# Side-chain replacements in a nanobody against ribosomal protein L7/L12

A lysine ends the chain of the target, bacterial 50S ribosomal protein L7/L12, offering a binder both a positive charge and a hydrocarbon stem to pack against. All structures and binding effects described here were predicted by computation, and none was measured.

Target sequence: MAVAAVPGAGGGAAAGAAAAEEKTEFDVILGAAGEKKIQVIKVVRELTGLGLKEAKDLVDGAPKPVKERVTKAEADDMKKKLEEQGATVSIK

Starting nanobody: EVQLVESGGGLVQPGRSLTLSCAASGFTISDYTMGWYRQAPGKQRELVAAIIDDSTVYADSVKGRFTISRDNAKNSIYLQMNSLRPEDTALYYCAAKSYYSSDKYWGQGTQVTVSS

Modelled complex:
């Protein structure tokens, strides 16, 4: 019997869906620096690019935002790095 | 009206435990970094423990002995103080510090005295 080969719905799968999702709405908040303030300052400098005085002022003034409007993955990484130095951190 | 009211202080013998409570009113504690501070006579006020969301930090002198906790339903924080030592003698303050504004709120303090 004739095989009715149905042409595959060959696909037209749209490739490259745009990453239109809003992933930049997270803020990383330094809640308290803890007892390893110098180490926390070093991490803040690495994460923000601030000079030493500016990073120290940020840490001394905690609670303060360290970074704003970042992705969830970026916020989680920053939180981990700060908490490893004994700080408290919140992601809003 | 914003208030922080500490309770639970007292005179205890070394090695005993106390639980401090801090009830907040006039604001929601979940929007603040909450903390316990202490000040011994002649010394500067020092951080004992702080909490924001699930993240906590402790002074090295109290790690393993003190535990800060939060109960959002009661709008309160607590400090469980175990294995108390004479050096823990101080006036203990509850504080709320905003990260969105410059608001800082302090309680009046509760005295903890650890002595034979």
């Amino acid at each position: 019997m004739a095989v009715a080969a149905v042409p595959g719905a060959g696909g037209g799968a749209a490739a490259g869906a745009a990453a239109a999702e809003e992933k930049t709405e997270f803020d990383v908040i330094l809640g308290a620096a803890g007892e390893k303030k110098i180490q926390v300052i070093k991490v803040v400098r690495e994460l923000t690019g601030l000079g030493l005085k500016e990073a120290k002022d940020l840490v001394d003034g905690a609670p303060k935002p360290v970074k704003e409007r970042v992705t969830k993955a970026e916020a989680d990484d920053m939180k981990k790095k700060l908490e490893e130095q004994g700080a408290t951190v919140s992601i809003k | 009206e914003v208030q922080l009211v500490e309770s639970g202080g007292g005179l205890v013998q070394p090695g005993r435990s106390l639980t401090l409570s801090c009830a907040a009113s006039g604001f929601t504690i979940s929007d603040y970094t909450m903390g316990w501070y202490r000040q011994a006579p002649g010394k500067q006020r020092e951080l004992v423990a702080a909490i924001i969301d699930d993240s906590t930090v402790y002074a090295d002198s109290v790690k393993g002995r003190f535990t800060i906790s939060r109960d959002n339903a009661k709008n309160s924080i607590y400090l469980q103080m175990n294995s108390l030592r004479p050096e823990d003698t101080a006036l203990y303050y509850c504080a709320a510090k905003s990260y969105y504004s410059s608001d800082k709120y302090w309680g009046q303090g509760t005295q903890v005295t650890v002595s034979s």

Residues are numbered sequentially along each chain, not by an antibody scheme. In the starting model, the binder's second recognition loop, CDR2, lay against the target strand running from Thr88 to that lysine, Lys92. CDR1 and CDR3 met target Pro63. Each candidate carried one or two replacements in the binder and was compared with the running best, initially the starting nanobody.

## 1. Thr33→His

I'd call Thr33→His a loser for predicted binding. In CDR1, threonine had rested against target Gly31 and Pro63, whereas the histidine candidate could not be placed reliably. The ring may have been too bulky for that space.

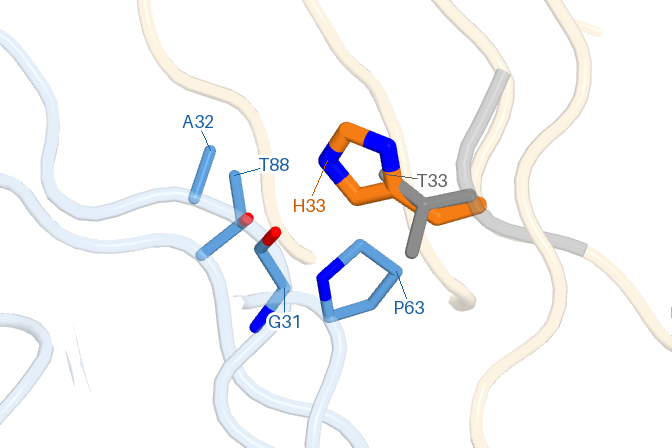
Thr33→His near target Gly31 and Pro63, with the old side chain gray, the new one orange and target residues blue. Dashes in these pictures mark polar contacts in a single prediction; the discussion ignores those that don't recur across predictions.

## 2. Ser30→Thr and Tyr100→Ser

The change was Ser30→Thr with Tyr100→Ser, and the predicted hold became far looser. Both original residues, in CDR1 and CDR3 respectively, had only grazed target Lys92. No dependable complex emerged, and neither replacement could be blamed individually.

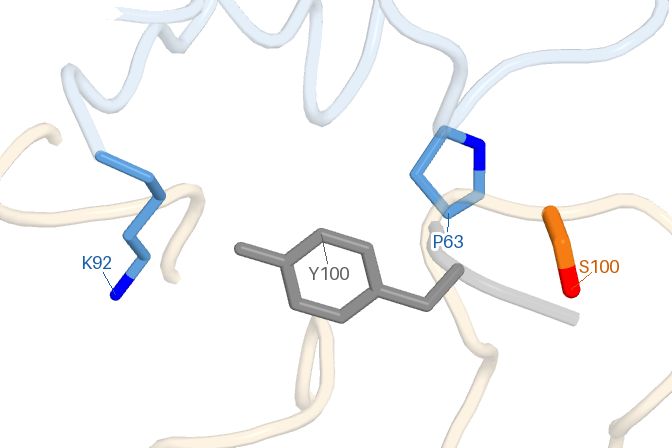
Tyr100→Ser, overlaid on the earlier pose, near target Pro63 and Lys92.

## 3. Ser98→Asp

Computation placed Ser98→Asp below the running best. The CDR3 serine had brushed target Pro63, and the candidate's position was uncertain. A charge beside that nonpolar ring may have been unfavorable.

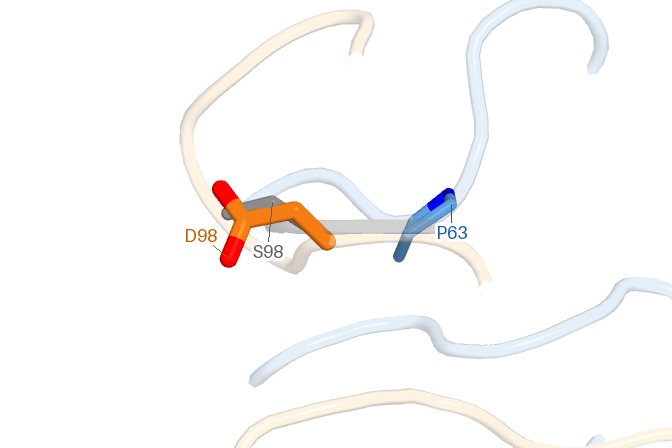
Ser98→Asp beside target Pro63.

## 4. Asp53→Glu

Introducing Asp53→Glu brought a steep decline in predicted binding. The CDR2 aspartate had formed a hydrogen bond with target Ser90 and a salt bridge with target Lys92. Glutamate kept the charge but added a methylene and gave no convincing pose, suggesting that reach mattered.

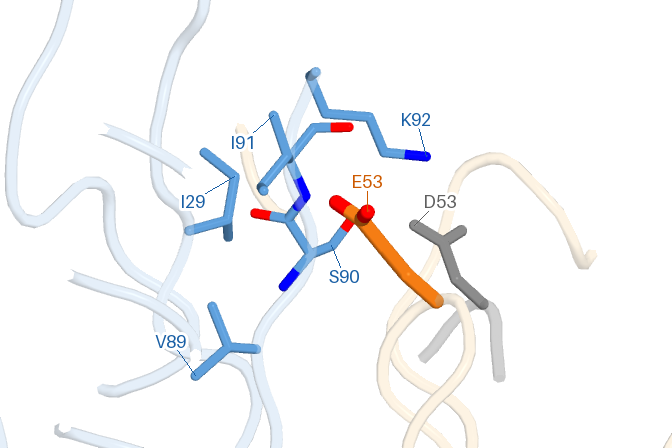
Asp53→Glu, overlaid on the earlier pose, near target Ser90 and Lys92.

## 5. Val57→Met

I'd call Val57→Met a big winner for predicted binding. Valine in CDR2 had packed against target Thr88; the longer, flexible methionine also reached target Gly34, probably filling the space better. Binder Ser55 gained packing against target Val89, while binder Asp60 lost a backbone hydrogen bond to target Glu35. This candidate became the running best.

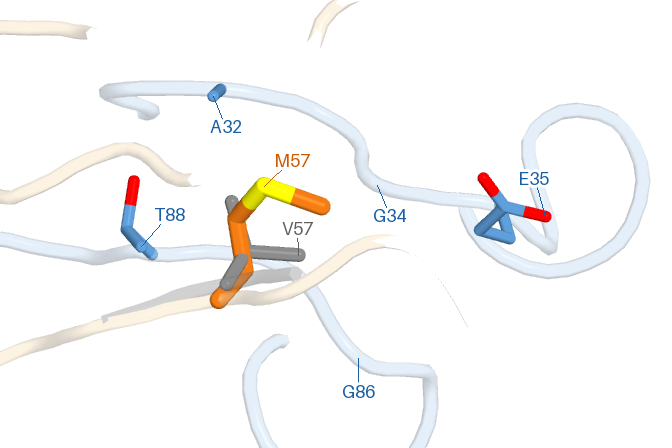
Val57→Met near target Gly34 and Thr88.

## 6. Ser30→Asp

With Ser30→Asp, the modelled hold was neither appreciably tighter nor looser. Aspartate, like serine, only skimmed target Lys92, forming no salt bridge despite its opposite charge. The running best stayed unchanged.

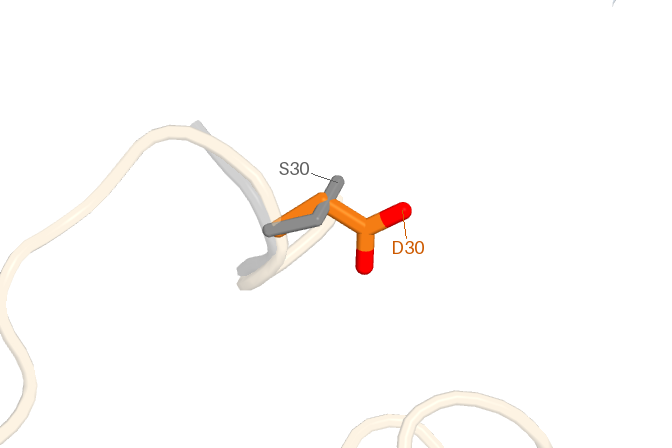
Ser30→Asp, with no target residue close enough to draw.

## 7. Thr33→Val

The prediction put Thr33→Val above the running best. Valine kept the contacts with target Gly31 and Pro63 while exchanging a hydroxyl for a methyl, which plausibly suited this nonpolar patch. Binder Met57 gained contact with target Ala32, and binder Ile52 lost contact with target Gly31 and Val89. Val33 was carried forward.

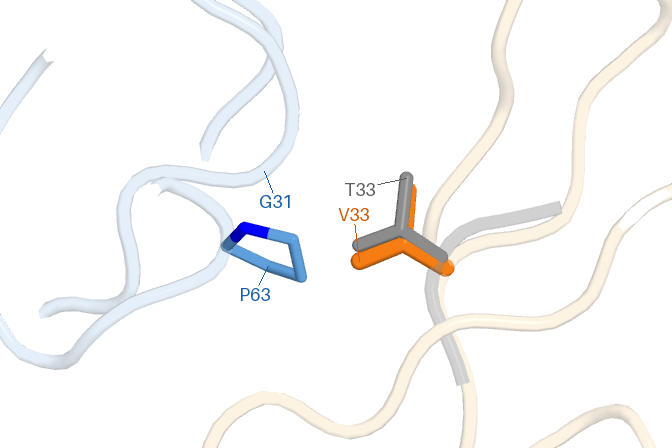
Thr33→Val beside target Gly31 and Pro63.

## 8. Ser30→Asp and Tyr100→Arg

Introducing Ser30→Asp with Tyr100→Arg improved predicted binding. Binder position 30 still scarcely met target Lys92. In the running best, binder Tyr100 had hydrogen-bonded to target Asp27 and lain against target Ile29 and Pro65; arginine made no lasting contact.

Elsewhere, binder Asp60 regained its backbone bond to target Glu35, and binder Glu46 approached that same acid. Binder Ile52 and Met57 lost contact with target Thr88 and Ala32, respectively. These shifts did not readily explain the gain, and both replacements were carried forward without separate credit.

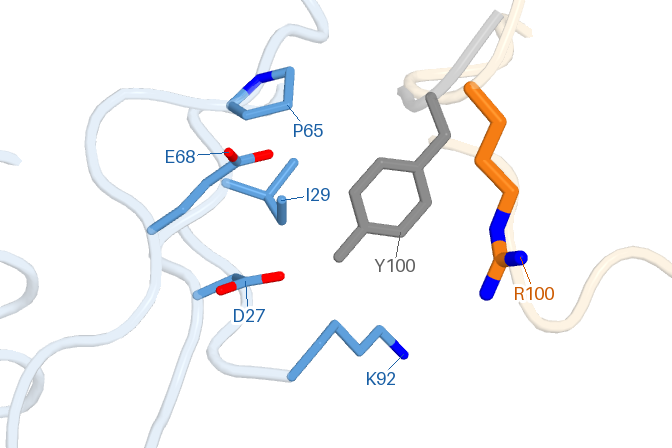
Tyr100→Arg near target Asp27, Ile29 and Pro65.

## 9. Ser55→Asn

I'd call Ser55→Asn a heavy loser for predicted binding. The CDR2 serine had hydrogen-bonded to target Glu83 and the backbone of target Val89, while packing against target Thr88 and Val89. Asparagine lost the Glu83 bond and the Val89 packing, perhaps because its amide was too large. New links from binder Asp30 to target Lys92 and binder Arg100 to target Asp27 apparently could not compensate.

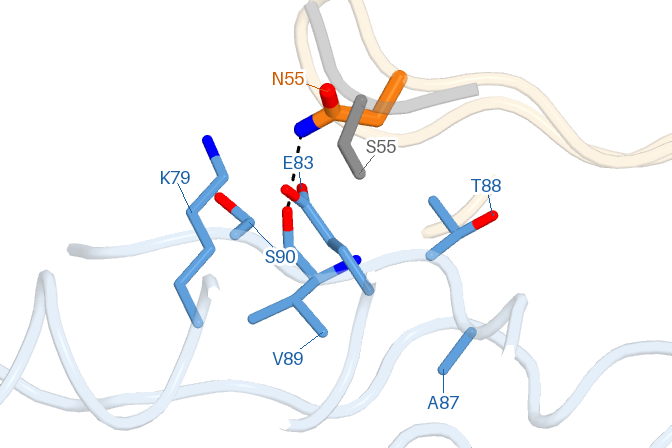
Ser55→Asn near target Glu83, Thr88 and Val89.

## 10. Asp53→Trp and Ser55→Tyr

The change was Asp53→Trp with Ser55→Tyr, and the computed hold became much looser. Large aromatic groups replaced two small residues that had bonded to target Glu83, Val89, Ser90 and Lys92. No reliable arrangement was found, and the two effects could not be separated.

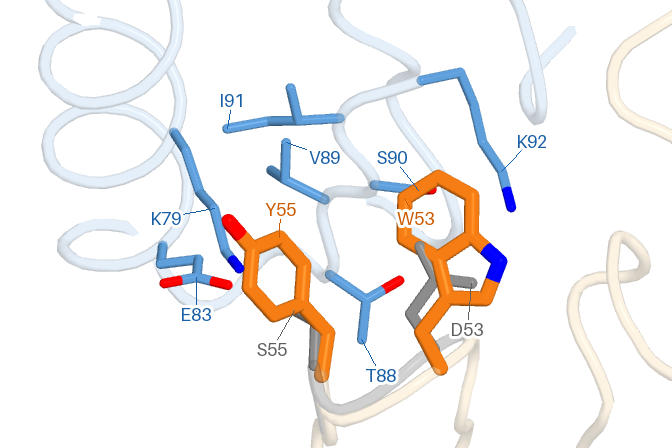
Asp53→Trp and Ser55→Tyr, overlaid on the earlier pose, near target Glu83, Ser90 and Lys92.

## 11. Asp53→Leu

Modelling placed Asp53→Leu far below the running best. Leucine roughly resembles aspartate in shape, but its side chain could offer neither the hydrogen bond to target Ser90 nor the salt bridge to target Lys92. That probably explained the lack of a well-defined complex.

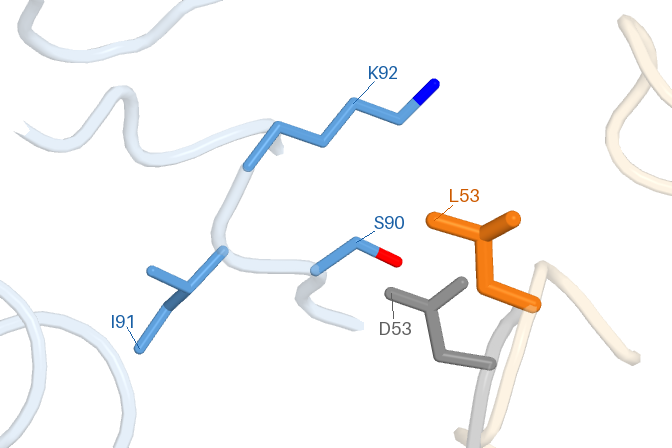
Asp53→Leu near target Ser90 and Lys92.

## 12. Ser98→Pro

Introducing Ser98→Pro produced a large decline in expected binding. The faint contact with target Pro63 persisted, but binder Asp60 lost its backbone bond to target Glu35, and binder Glu46 no longer lay near that residue. Proline's constrained backbone may have distorted CDR3.

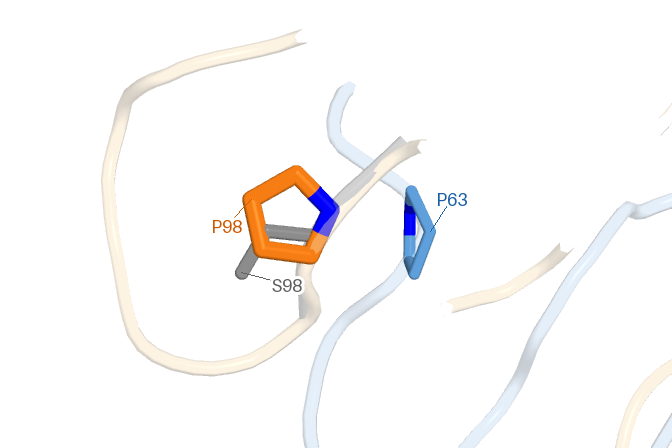
Ser98→Pro beside target Pro63.

## 13. Met57→Val

I'd call Met57→Val a loser by a wide margin for predicted binding. Valine retained target Thr88 but fell short of target Gly34. This reversal of candidate 5 supported the inference that methionine's reach was valuable.

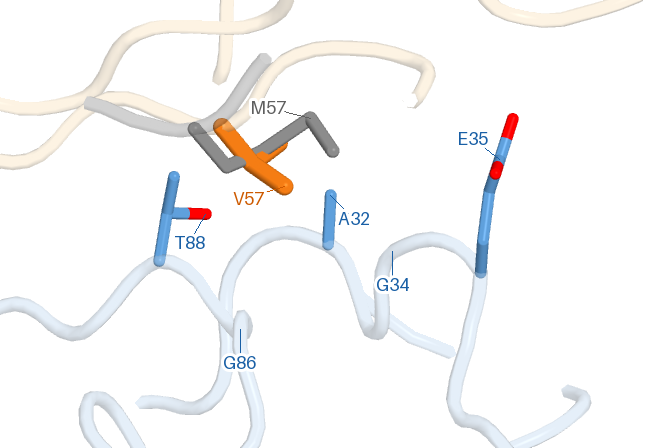
Met57→Val near target Gly34 and Thr88.

## 14. Ser55→Lys

With Ser55→Lys, the predicted hold was far looser. Lysine might have paired with target Glu83, yet no trustworthy pose resulted. Its long chain probably could not fit where serine had linked that helix residue to the neighboring target strand.

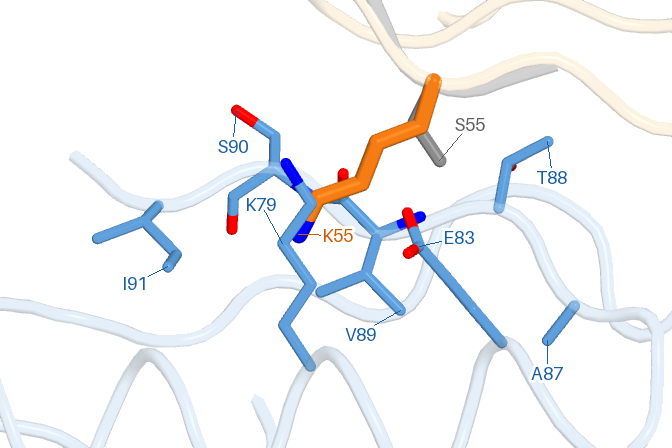
Ser55→Lys, overlaid on the earlier pose, near target Lys79, Glu83 and Val89.

## 15. Met57→Val and Tyr99→Ala

Computation ranked Met57→Val with Tyr99→Ala far below the running best. Valine again lost target Gly34. The CDR3 tyrosine had spanned target Ile29, Pro63 and Lys92, of which alanine kept only Pro63. Because Met57→Val alone had caused a large predicted loss, the cost of removing the ring remained unknown.

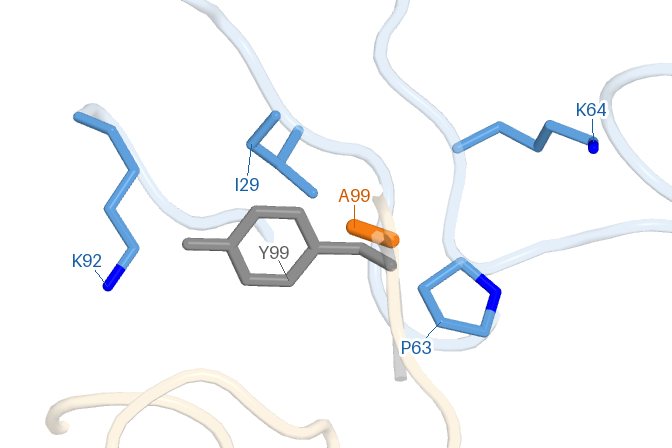
Tyr99→Ala near target Ile29, Pro63 and Lys92.

## 16. Ser98→His and Tyr99→Glu

Introducing Ser98→His with Tyr99→Glu sharply reduced predicted binding. The pair added bulk near target Pro63 and put an acid where tyrosine had covered a largely nonpolar surface. Either could have contributed to the candidate's uncertain placement.

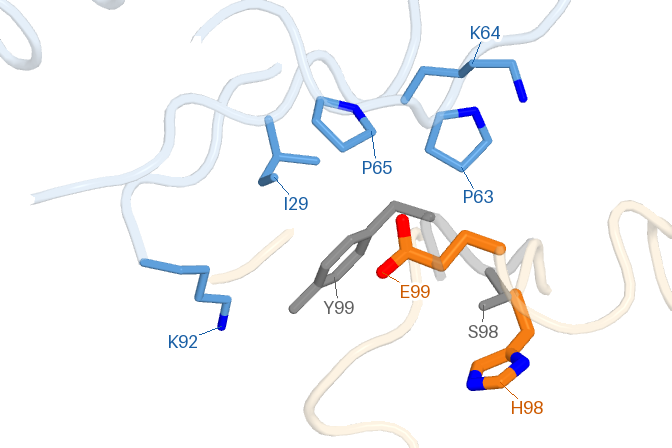
Ser98→His and Tyr99→Glu, overlaid on the earlier pose, near target Ile29, Pro63 and Lys92.

## 17. Ser55→Phe

I'd call Ser55→Phe a major loser for modelled binding. Phenylalanine had no hydroxyl to offer target Glu83 or Val89, and no credible complex formed. Together with asparagine and lysine, it pointed to a need for both small size and hydrogen bonding.

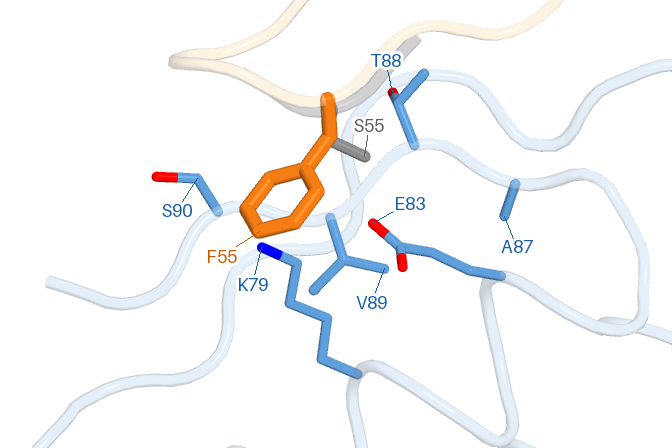
Ser55→Phe, overlaid on the earlier pose, near target Glu83 and Val89.

## 18. Ser98→Leu

The change was Ser98→Leu, and the predicted hold became looser. Both residues only brushed target Pro63, so the contacts gave no explanation. Since aspartate and proline also fared poorly, serine may have favored a suitable loop shape.

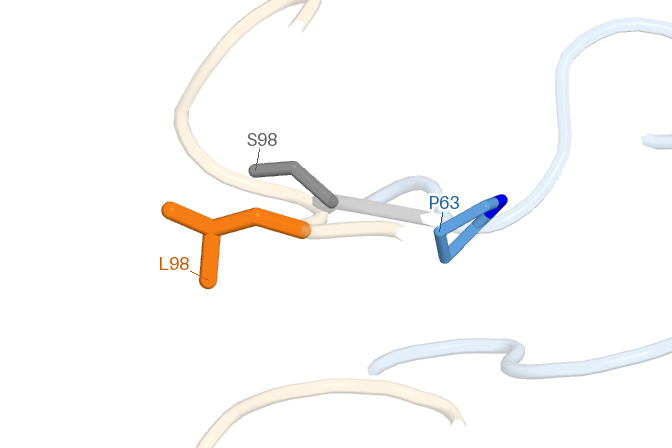
Ser98→Leu beside target Pro63.

## 19. Ala59→Lys

The prediction left Ala59→Lys about level with the running best. The CDR2 alanine had hardly reached target Glu35, whereas lysine packed against it and formed a salt bridge, and binder Glu46 no longer lay near that acid. The cost of stripping water from the charges may have offset their attraction. The replacement was not kept.

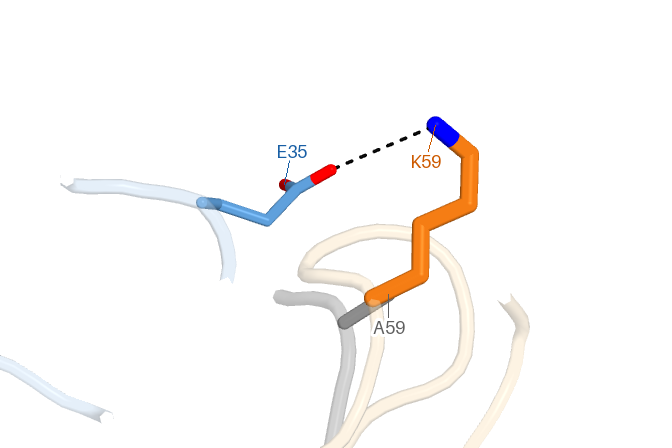
Ala59→Lys beside target Glu35.

## What the predictions favored

Candidate 8 was the overall best, with far better predicted binding than the start and a confidently modelled interface. It carried Ser30→Asp, Thr33→Val, Val57→Met and Tyr100→Arg.

Final sequence: EVQLVESGGGLVQPGRSLTLSCAASGFTIDDYVMGWYRQAPGKQRELVAAIIDDSTMYADSVKGRFTISRDNAKNSIYLQMNSLRPEDTALYYCAAKSYRSSDKYWGQGTQVTVSS

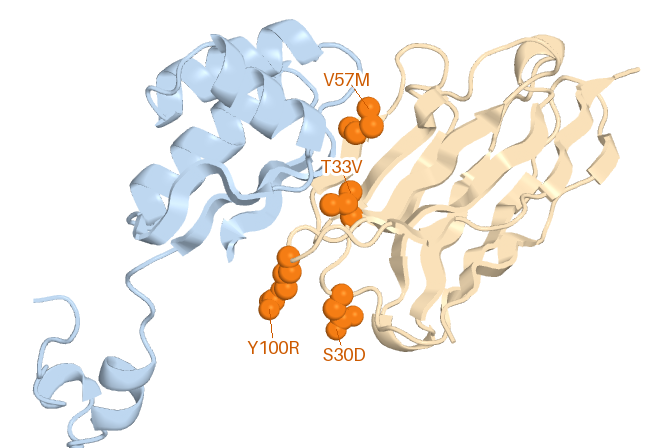
The final complex, with the target pale blue, the binder pale orange and side chains that differ from the start as orange spheres.

The predictions favored a closely fitted polar center in CDR2: a short acid at binder position 53 for target Ser90 and Lys92, and a small hydroxyl side chain at position 55 for target Glu83 and Val89. In the final model, binder Asp31 and Asp54 added salt bridges to target Lys92 and Lys79, respectively, although neither was varied.

Around that center, they favored nonpolar packing, with a long, flexible methionine at binder position 57 reaching target Gly34 and Thr88, and a compact valine at position 33 against target Gly31 and Pro63. Binder Tyr99 covered target Ile29, Pro63 and Lys92, though its contribution was never isolated. An extra salt bridge to target Glu35 brought no predicted benefit. The changes to avoid, by these predictions, were lengthening or removing the acid at binder position 53, enlarging Ser55, shortening Met57 to valine, placing histidine at 33 and disturbing Ser98.